The starting design is a 76-residue minibinder made of strands and helices, and the prediction finds no settled way for it to sit on its target, a copper-binding protein of the plastocyanin/azurin family from Verrucomicrobiota. All structures and binding outcomes here are computed, not measured.

Target sequence: MIQMKLKTTLVALAASLSAVLANAAEVTVTADDTMRFDTATIEATAGEPLTIVFKNQGSLPKAAMGHNLVVLKPGSDLATFGNAAVTAAANEYIPTQPDLAAQVLGHSKLLGPKESDTFILTFDAPGEYPFLCSFPGHWALMKGAIVVK

Starting binder: EEARIRPEGDFYKVEIRLNYNGKDRFMILAFPRDDIENSLKDARFMLEALAKELPELRDFFERIYEEVKRFVEENR

Predicted complex (target, then binder):
């Protein structure tokens, strides 16, 4: 009796895990020494997790050409956020003041050369979610949107 | 070492060729034209960080900053 129930539970759990892995969305975004992301648009679906793999393919030192990927709420102003982020060096250029911190939905670490970081987001609603690199000055070229359906 | 500075659309762009760790590198810095004060702050930060990390090229990066400052001031 107990052994049959345990075997049935294990099979159902294994099938559920396989189904979840088959549907996981993933995107790779790269940055380099030309102060660019390799894309300005990422697509996602509301309610479904998105795995973002971020890679710095550059070779210049982190203190001079560091990169992160920072995702903001819809309606956030990239220039205002990026200019304010310059004072947050001690927090990898992620602002800690409440009104700015509340705009951040997720972010990578600040990457040096050849480094990589992975993070996962699930979006509550359709919309356009801005993203940028918050290293000082980088938002000028390093910006885009996650288009959530 | 070579740098080319120009306005392009809404930006000042600086294209830089240099040697780092025995390899030739190409890099681009860009600054918004419509926010003069922040453009100078960003240029100073990025070029000072490069000069600090590559001290043998300090005079080169200082020259680039002076060129950026001149370009920004001409578009006031």
């Amino acid at each position: 009796m107990i052994q049959m129930k345990l075997k049935t539970t294990l099979v159902a759990l294994a099938a559920s895990l396989s189904a979840v892995l088959a549907n996981a969305a993933e995107v790779t975004v790269t940055a380099d020494d030309t102060m660019r992301f390799d894309t300005a648009t990422i697509e996602a679906t509301a309610g479904e997790p998105l795995t973002i793999v971020f890679k710095n393919q550059g070779s210049l030192p982190k203190a001079a050409m560091g990169h992160n990927l920072v995702v903001l709420k819809p309606g956030s102003d990239l220039a205002t956020f990026g200019n304010a982020a310059v004072t947050a060096a001690a927090n990898e250029y992620i602002p800690t003041q409440p009104d700015l911190a509340a705009q951040v939905l997720g972010h990578s670490k600040l990457l040096g050369p050849k480094e990589s970081d992975t993070f996962i987001l699930t979006f509550d609603a359709p919309g356009e979610y801005p993203f940028l690199c918050s290293f000082p000055g980088h938002w000028a070229l390093m910006k885009g949107a996650i288009v959530v359906k | 070492e070579e740098a080319r500075i120009r306005p392009e659309g809404d930006f000042y762009k600086v294209e830089i060729r240099l040697n780092y760790n025995g390899k030739d590198r190409f890099m681009i810095l860009a600054f918004p034209r419509d926010d003069i004060e922040n453009s100078l702050k960003d240029a100073r930060f990025m070029l000072e960080a490069l000069a600090k990390e590559l001290p043998e090229l300090r005079d080169f990066f200082e020259r680039i900053y002076e060129e950026v400052k001149r370009f920004v001031e001409e578009n006031r």

Each mutant is made from the best binder so far, called the baseline, and compared with it.

## Leu29Tyr, Phe45Leu and Ala49Asp

What happens when Leu29Tyr, in the binder's third strand, is combined with Phe45Leu and Ala49Asp in its first helix? The mutant comes out behind in the prediction. Neither it nor the starting design can be placed reliably on the target, so contacts cannot explain the difference. The starting design remains the baseline.

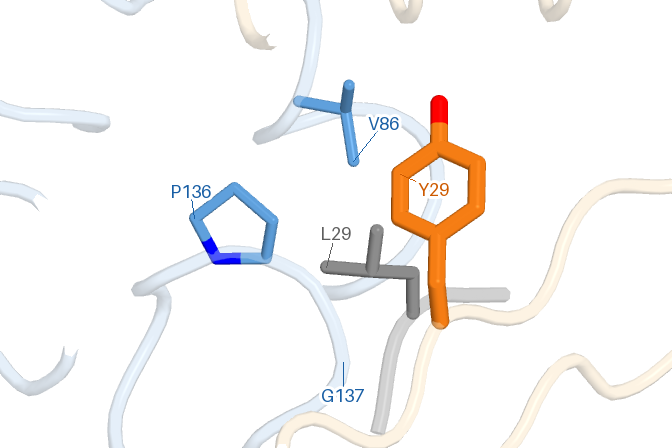
Leu29Tyr near target Val86, Pro136 and Gly137, with the old binder laid onto the new pose, the old side chain gray, the new one orange and target residues blue. These views use one predicted model apiece and draw its polar contacts as dashes; some don't hold up in repeat predictions, and the text doesn't count them.

## Asp42Leu

How does the binder fare when Asp42Leu swaps a charge for a hydrophobic side chain in the first helix? Predicted affinity rises sharply. The binder now takes up a defined position, with Leu42 resting against target Pro136 and Gly137. A proline ring and a glycine offer little to compensate a buried carboxylate, so leucine probably suits this loop because it can shed water at little cost. Asp42Leu is carried forward.

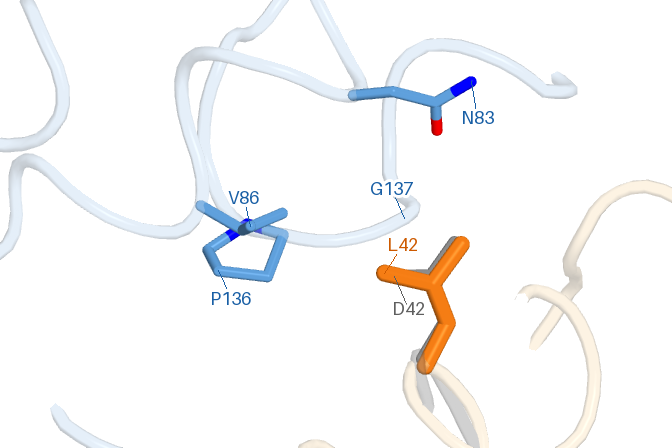
Asp42Leu beside target Asn83, Val86, Pro136 and Gly137.

## Met27Ala

What comes of shortening a third-strand side chain with Met27Ala? The mutation is predicted to stabilize the complex. The methionine touches target Asp33 and Leu60, whereas alanine reaches only Asp33. Less contact gives a better result here, perhaps because a small side chain lets the strand settle more comfortably against the target. Met27Ala joins the baseline.

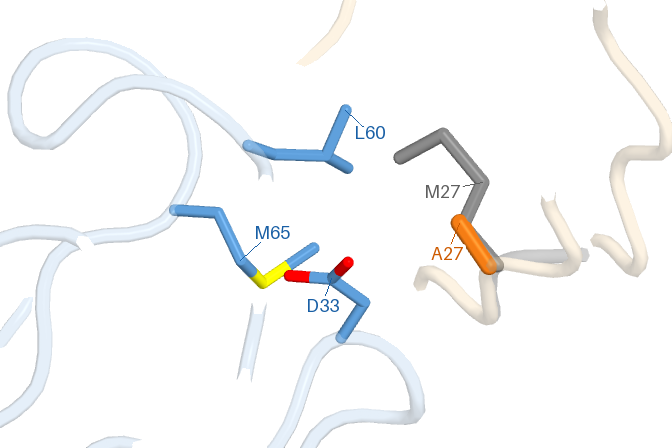
Met27Ala with target Asp33, Leu60 and Met65.

## Met46Phe

Does an aromatic ring in the first helix, from Met46Phe, help or hurt? It is expected to reduce affinity greatly. Methionine meets target Gly137, and phenylalanine extends that contact to Pro136 and His138. Elsewhere, binder Lys13 gains target Leu141, while binder Leu54 loses target Pro61. The rigid ring may shift the binder as it makes room for itself, and the baseline keeps its methionine.

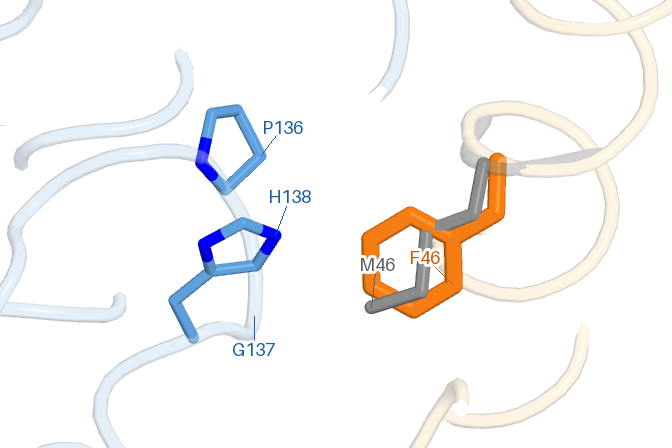
Met46Phe next to target Pro136, Gly137 and His138.

## Phe31Tyr

What does the hydroxyl added by Phe31Tyr do in the third strand? Predicted affinity falls steeply. Phenylalanine only grazes target Ala140, tyrosine has no lasting contact with the target, and binder Leu54 again parts from target Pro61. So faint a local contact hardly explains so large a loss. Phe31 stays.

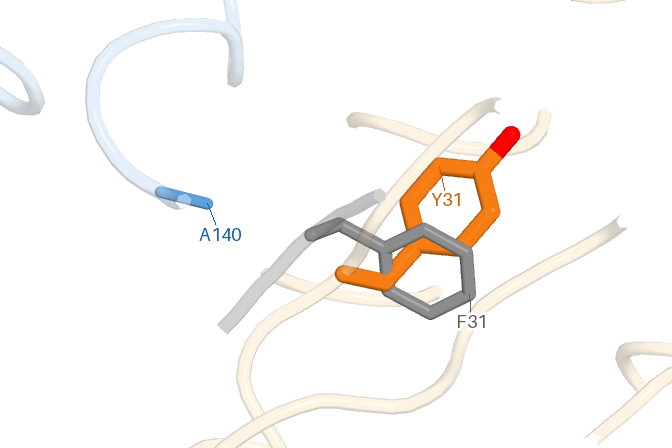
Phe31Tyr near target Ala140.

## Asn19Arg, Met46His and Leu54Ile

How do Asn19Arg in the second strand, Met46His in the first helix and Leu54Ile in the following loop perform together? This mutant comes out ahead in the prediction. Where methionine simply leans on target Gly137, histidine forms hydrogen bonds to the target's Pro136 backbone and to its His138. Ile54 touches target Pro61 as leucine does, binder position 19 makes no regular contact either way, and binder Pro32 loses target Trp139.

The hydrogen bonds are a plausible source of the gain, but no mutation is isolated here. All three enter the baseline.

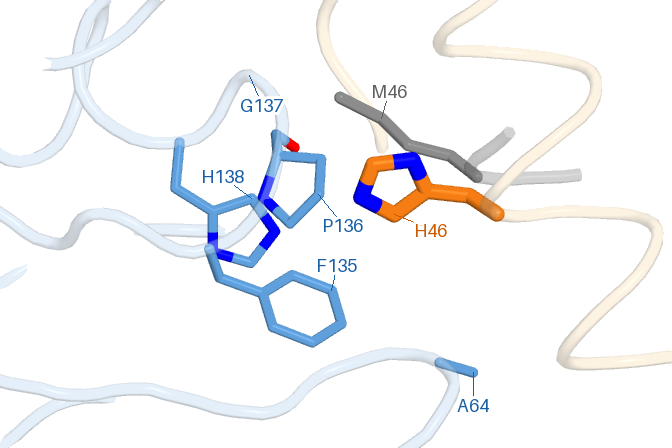
Met46His among target Ala64, Phe135, Pro136, Gly137 and His138.

## Pro32Lys

What follows when Pro32Lys puts a flexible, charged residue in the third strand? Predicted affinity stays about level. Proline has no consistent partner on the target, and lysine reaches target Ala140. That added touch seems to be worth little, and the baseline is unchanged.

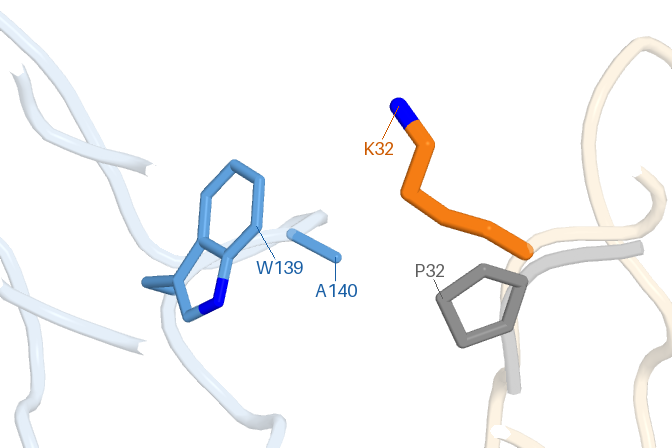
Pro32Lys beside target Trp139 and Ala140.

## Phe26Lys, Leu57Asn and Val68Ala

What if three hydrophobic residues change at once, through Phe26Lys in the third strand, Leu57Asn in a loop and Val68Ala in the second helix? The prediction is roughly a tie. Phenylalanine lies against target Thr34, while lysine merely brushes target Asp33. Binder positions 57 and 68 do not engage the target before or after. The ring's contact appears dispensable, but none of these mutations is kept.

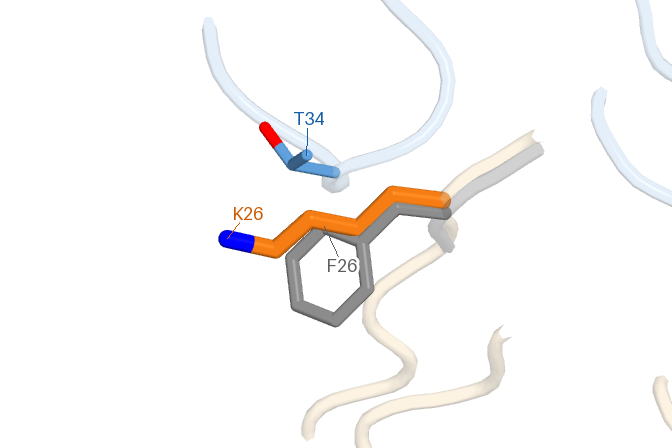
Phe26Lys near target Thr34.

## Ile54Tyr

How does the loop after the first helix respond to the larger side chain of Ile54Tyr? The change is predicted to destabilize the complex. Tyrosine keeps isoleucine's contact with target Pro61 and adds Leu60, but binder Tyr20 loses both of those residues, and binder Ala27 loses target Asp33. The new ring seems to compete for a surface that Tyr20 already covers. Isoleucine is retained.

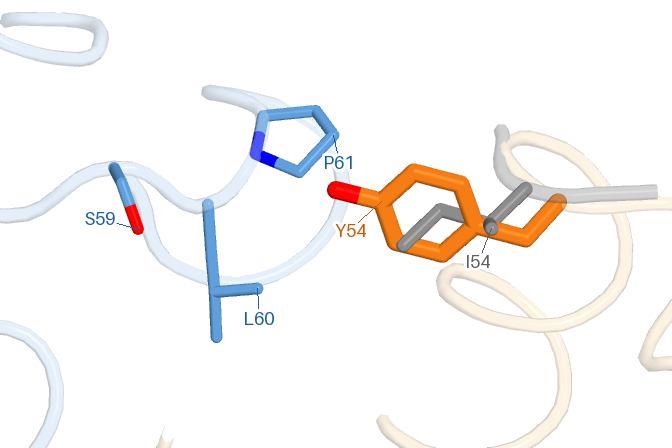
Ile54Tyr with target Ser59, Leu60 and Pro61.

## Phe26Lys

What does Phe26Lys do on its own? Expected affinity hardly moves. The ring's packing against target Thr34 gives way to glancing contact with target Asp33 and Thr34, and binder Ala27 slips off Asp33. This supports the idea that binder position 26 does not need a ring. The baseline stands.

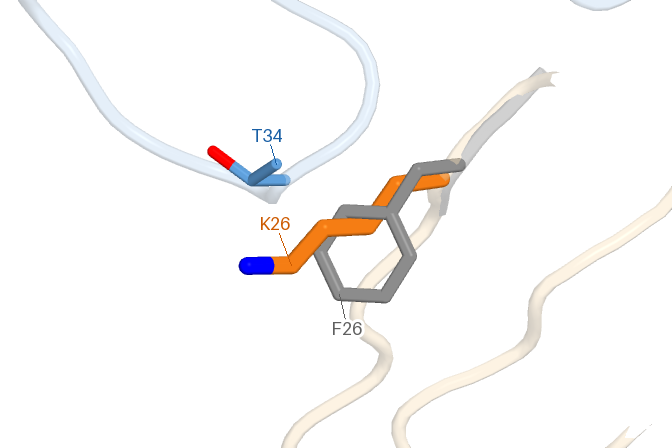
Phe26Lys alongside target Thr34.

## Phe26Tyr

And if the same position keeps its ring and gains a hydroxyl, as in Phe26Tyr? The mutant runs about even with the baseline in the prediction. Tyrosine rests on target Thr34 just as phenylalanine does, and the hydroxyl brings no new interaction with the target. The mutation is not adopted.

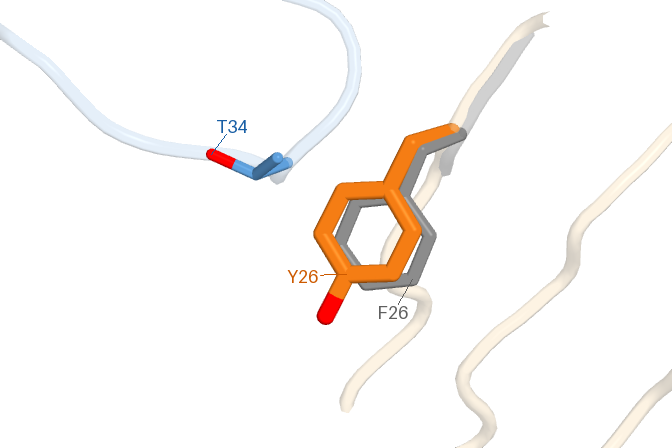
Phe26Tyr alongside target Thr34.

## Leu18Met

Does the longer side chain of Leu18Met matter in the second strand? The predicted stability of the complex is much the same. Methionine turns leucine's marginal touch on target Leu60 into fuller contact, and binder Leu50 reaches that residue too. With binder Tyr20 already against it, more coverage may add little. Leu18 remains.

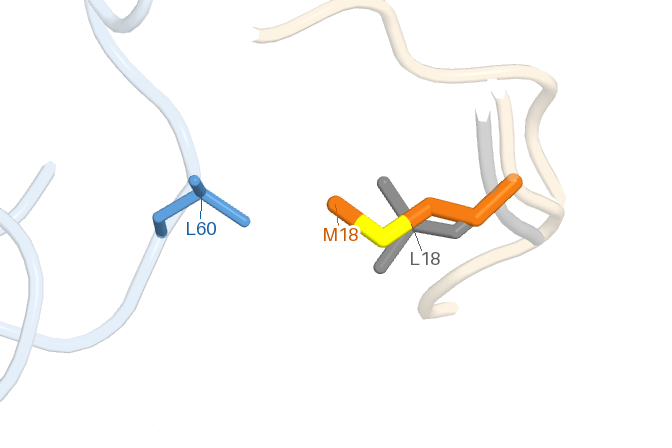
Leu18Met near target Leu60.

## Ile16Leu, Phe26Lys and Asn38Met

What happens when Phe26Lys is joined by Ile16Leu in the second strand and Asn38Met in the first helix? No appreciable change in affinity is expected. Lysine again trades the ring's contact with target Thr34 for a light touch on Asp33 and Thr34. Met38 just reaches target Asn83, where the binder's asparagine has no regular partner, and binder position 16 stays out of the interface. The baseline carries on without these mutations.

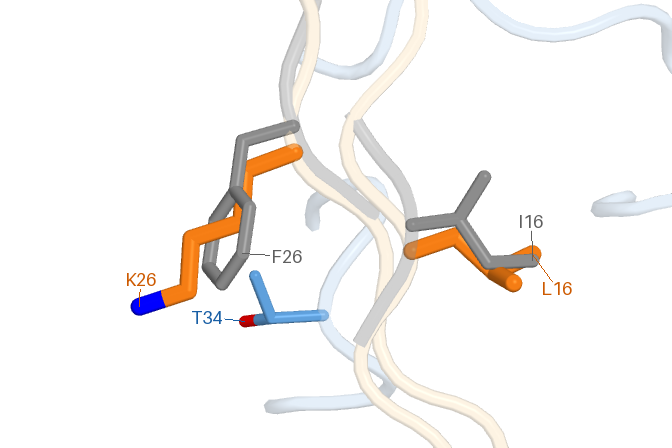
Phe26Lys and Ile16Leu, shown with target Thr34.

## Arg6Tyr, Ile16Leu and Leu29Ile

How does the binder take Arg6Tyr, Ile16Leu and Leu29Ile, in its first, second and third strands respectively? It comes out neither ahead nor behind in the prediction. Leu29 skims target Met35 and Met65, while isoleucine sits more fully against Met35. Binder positions 6 and 16 have no persistent target contact in either form. The set is left aside.

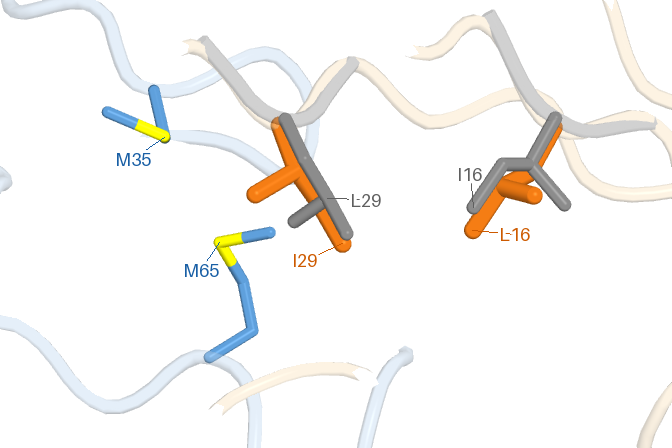
Leu29Ile and Ile16Leu, shown with target Met35 and Met65.

## Ala27Glu

What is the effect of Ala27Glu, which places an acidic side chain in the third strand? It is predicted to destabilize the complex severely. Alanine sits against target Asp33, but with glutamate the binder no longer has a dependable placement at all. Repulsion between carboxylates is a likely cause, and crowding may contribute, since methionine also trails alanine here. The baseline keeps Ala27.

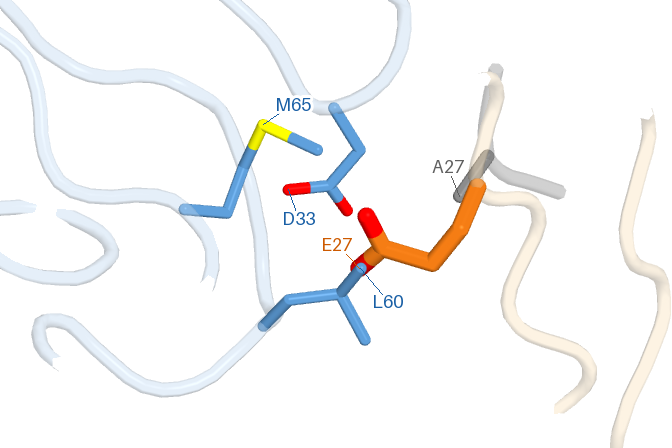
Ala27Glu, with the mutant laid onto the earlier design's pose, near target Asp33, Leu60 and Met65.

## Arg25Met, Leu42Ile and Glu53Tyr

Where does a mutant land with Arg25Met in the third strand plus Leu42Ile and Glu53Tyr in the first helix? Its predicted affinity falls. Met25 touches target Ser59 and Leu60 but lacks arginine's hydrogen bond to Ser59. Ile42 still meets target Pro136 and Gly137, and Tyr53 keeps glutamate's contacts with target Pro61 and Ala63. Binder Leu50 gains target Leu60, while binder Phe11 loses target Leu141.

The missing hydrogen bond could matter, though the three effects cannot be separated. None of the mutations goes forward.

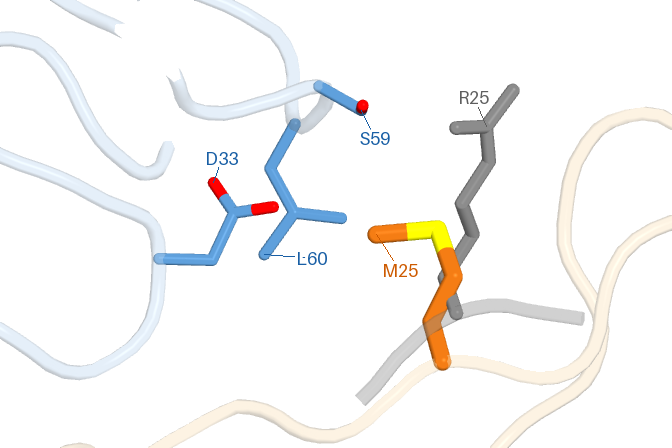
Arg25Met with target Asp33, Ser59 and Leu60.

## Ile54Met

What does an unbranched side chain do in the binder's loop, as in Ile54Met? It leaves predicted affinity essentially unchanged. Methionine lies against target Pro61 as isoleucine does, which suggests that either medium-sized hydrophobic residue can serve. Ile54 stays in the baseline.

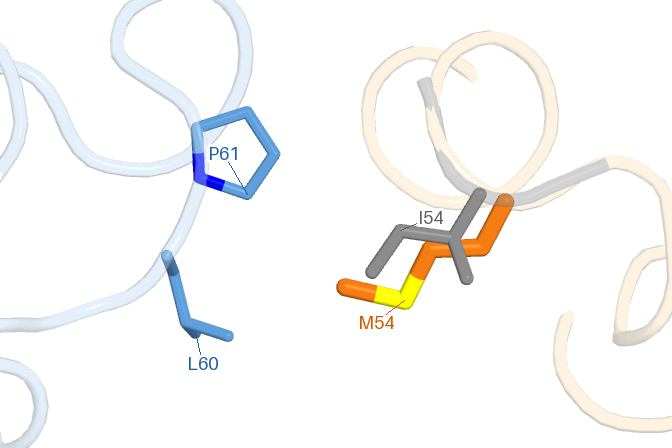
Ile54Met beside target Leu60 and Pro61.

## Ile54Ala

And what if Ile54Ala trims that side chain to a methyl group? This is expected to reduce affinity. Alanine does not maintain isoleucine's contact with target Pro61, and binder Ala27 loses target Asp33. Taken with the tyrosine and methionine mutants, this points to a preferred size, long enough to reach the proline without displacing neighbours. The mutation is dropped.

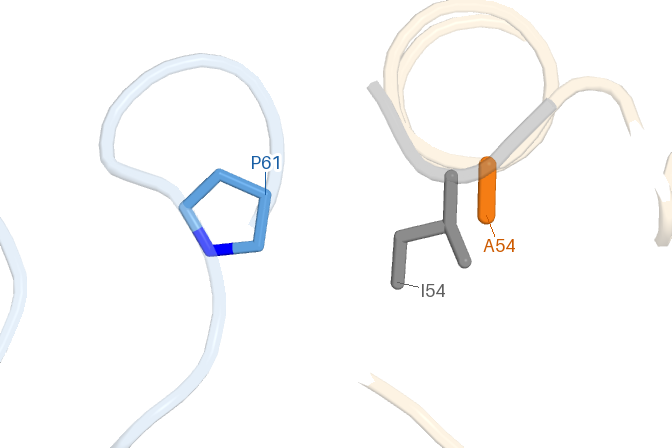
Ile54Ala near target Pro61.

## Arg25Lys, Leu42Phe and His46Gln

How does Arg25Lys in the third strand combine with Leu42Phe and His46Gln in the first helix? The prediction puts this mutant behind the baseline. Lys25 keeps the hydrogen bond to target Ser59 but not arginine's packing there. Phe42 adds target Asn83 and Val86 to Pro136 and Gly137. Gln46 preserves the hydrogen bond to the target's Pro136 backbone but loses the one to His138.

Binder Leu29 and Phe45 gain contact with target Met35 and Tyr93 respectively, while binder Ile54 leaves target Pro61. The new contacts apparently fail to make up for those lost, though no single mutation can be blamed. The baseline holds.

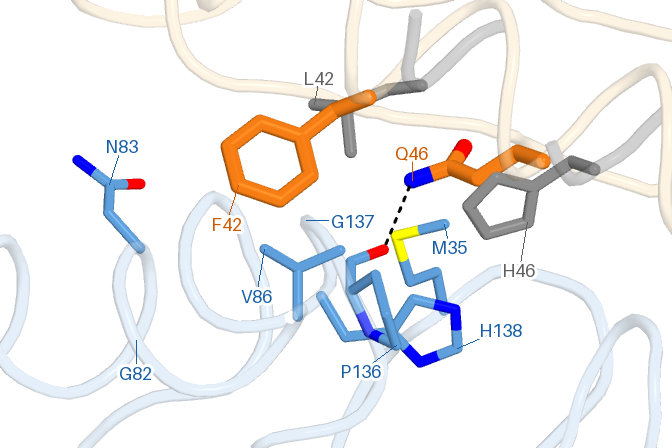
Leu42Phe and His46Gln among target residues including Asn83, Val86, Pro136, Gly137 and His138.

## What this target wants

The best design overall carries Asn19Arg, Met27Ala, Asp42Leu, Met46His and Leu54Ile. It comes out far ahead of the starting design in the prediction, with a confidently modelled interface.

Its sequence: EEARIRPEGDFYKVEIRLRYNGKDRFAILAFPRDDIENSLKLARFHLEALAKEIPELRDFFERIYEEVKRFVEENR

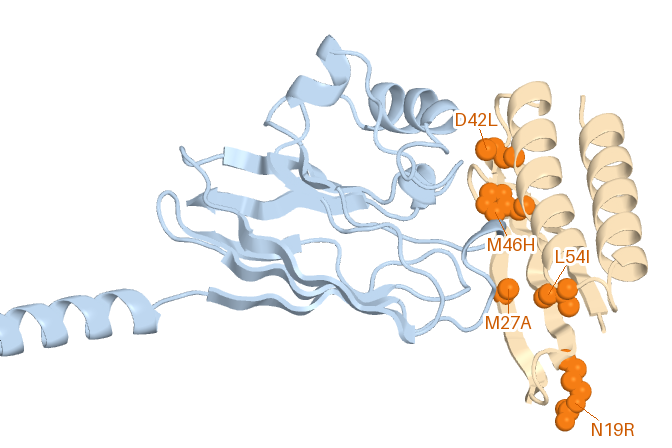
The whole final complex, with the target pale blue, the binder pale orange and the side chains that differ from the start as orange spheres.

The predictions favor a binder helix that meets the target's Phe135 to His138 stretch with both nonpolar and polar groups. Leucine in place of aspartate at binder position 42, against target Pro136 and Gly137, gives the clearest gain. Nearby, binder Phe45 covers target Phe135 and Pro136, and binder His46 supplies hydrogen bonds, although its benefit is seen only in combination.

Around target Pro61, they favor a medium-sized hydrophobic residue, such as isoleucine or methionine, at binder position 54, leaving room for binder Tyr20 on target Leu60 and Pro61. Binder Ala49 and Leu50 adjoin target Ala64, and binder Glu53 lies along target Pro61 and Ala63.

In the third strand, they favor a small, uncharged residue at binder position 27, next to the backbone hydrogen bond between binder Ile28 and target Asp33. Binder Arg25 both touches and hydrogen-bonds to target Ser59, and both mutants that replace it, each with other changes, fall behind. Binder Phe11 and Ala30 extend the interface to target Leu141, while binder positions 18, 26 and 32 tolerate the substitutions tried.

In the binder, the predictions disfavor acidic residues at positions 27 and 42, phenylalanine at 46, tyrosine at 31, and either tyrosine or alanine at 54. Across this surface, they favor side chains that fit without disturbing existing contacts over those that simply touch more of the target.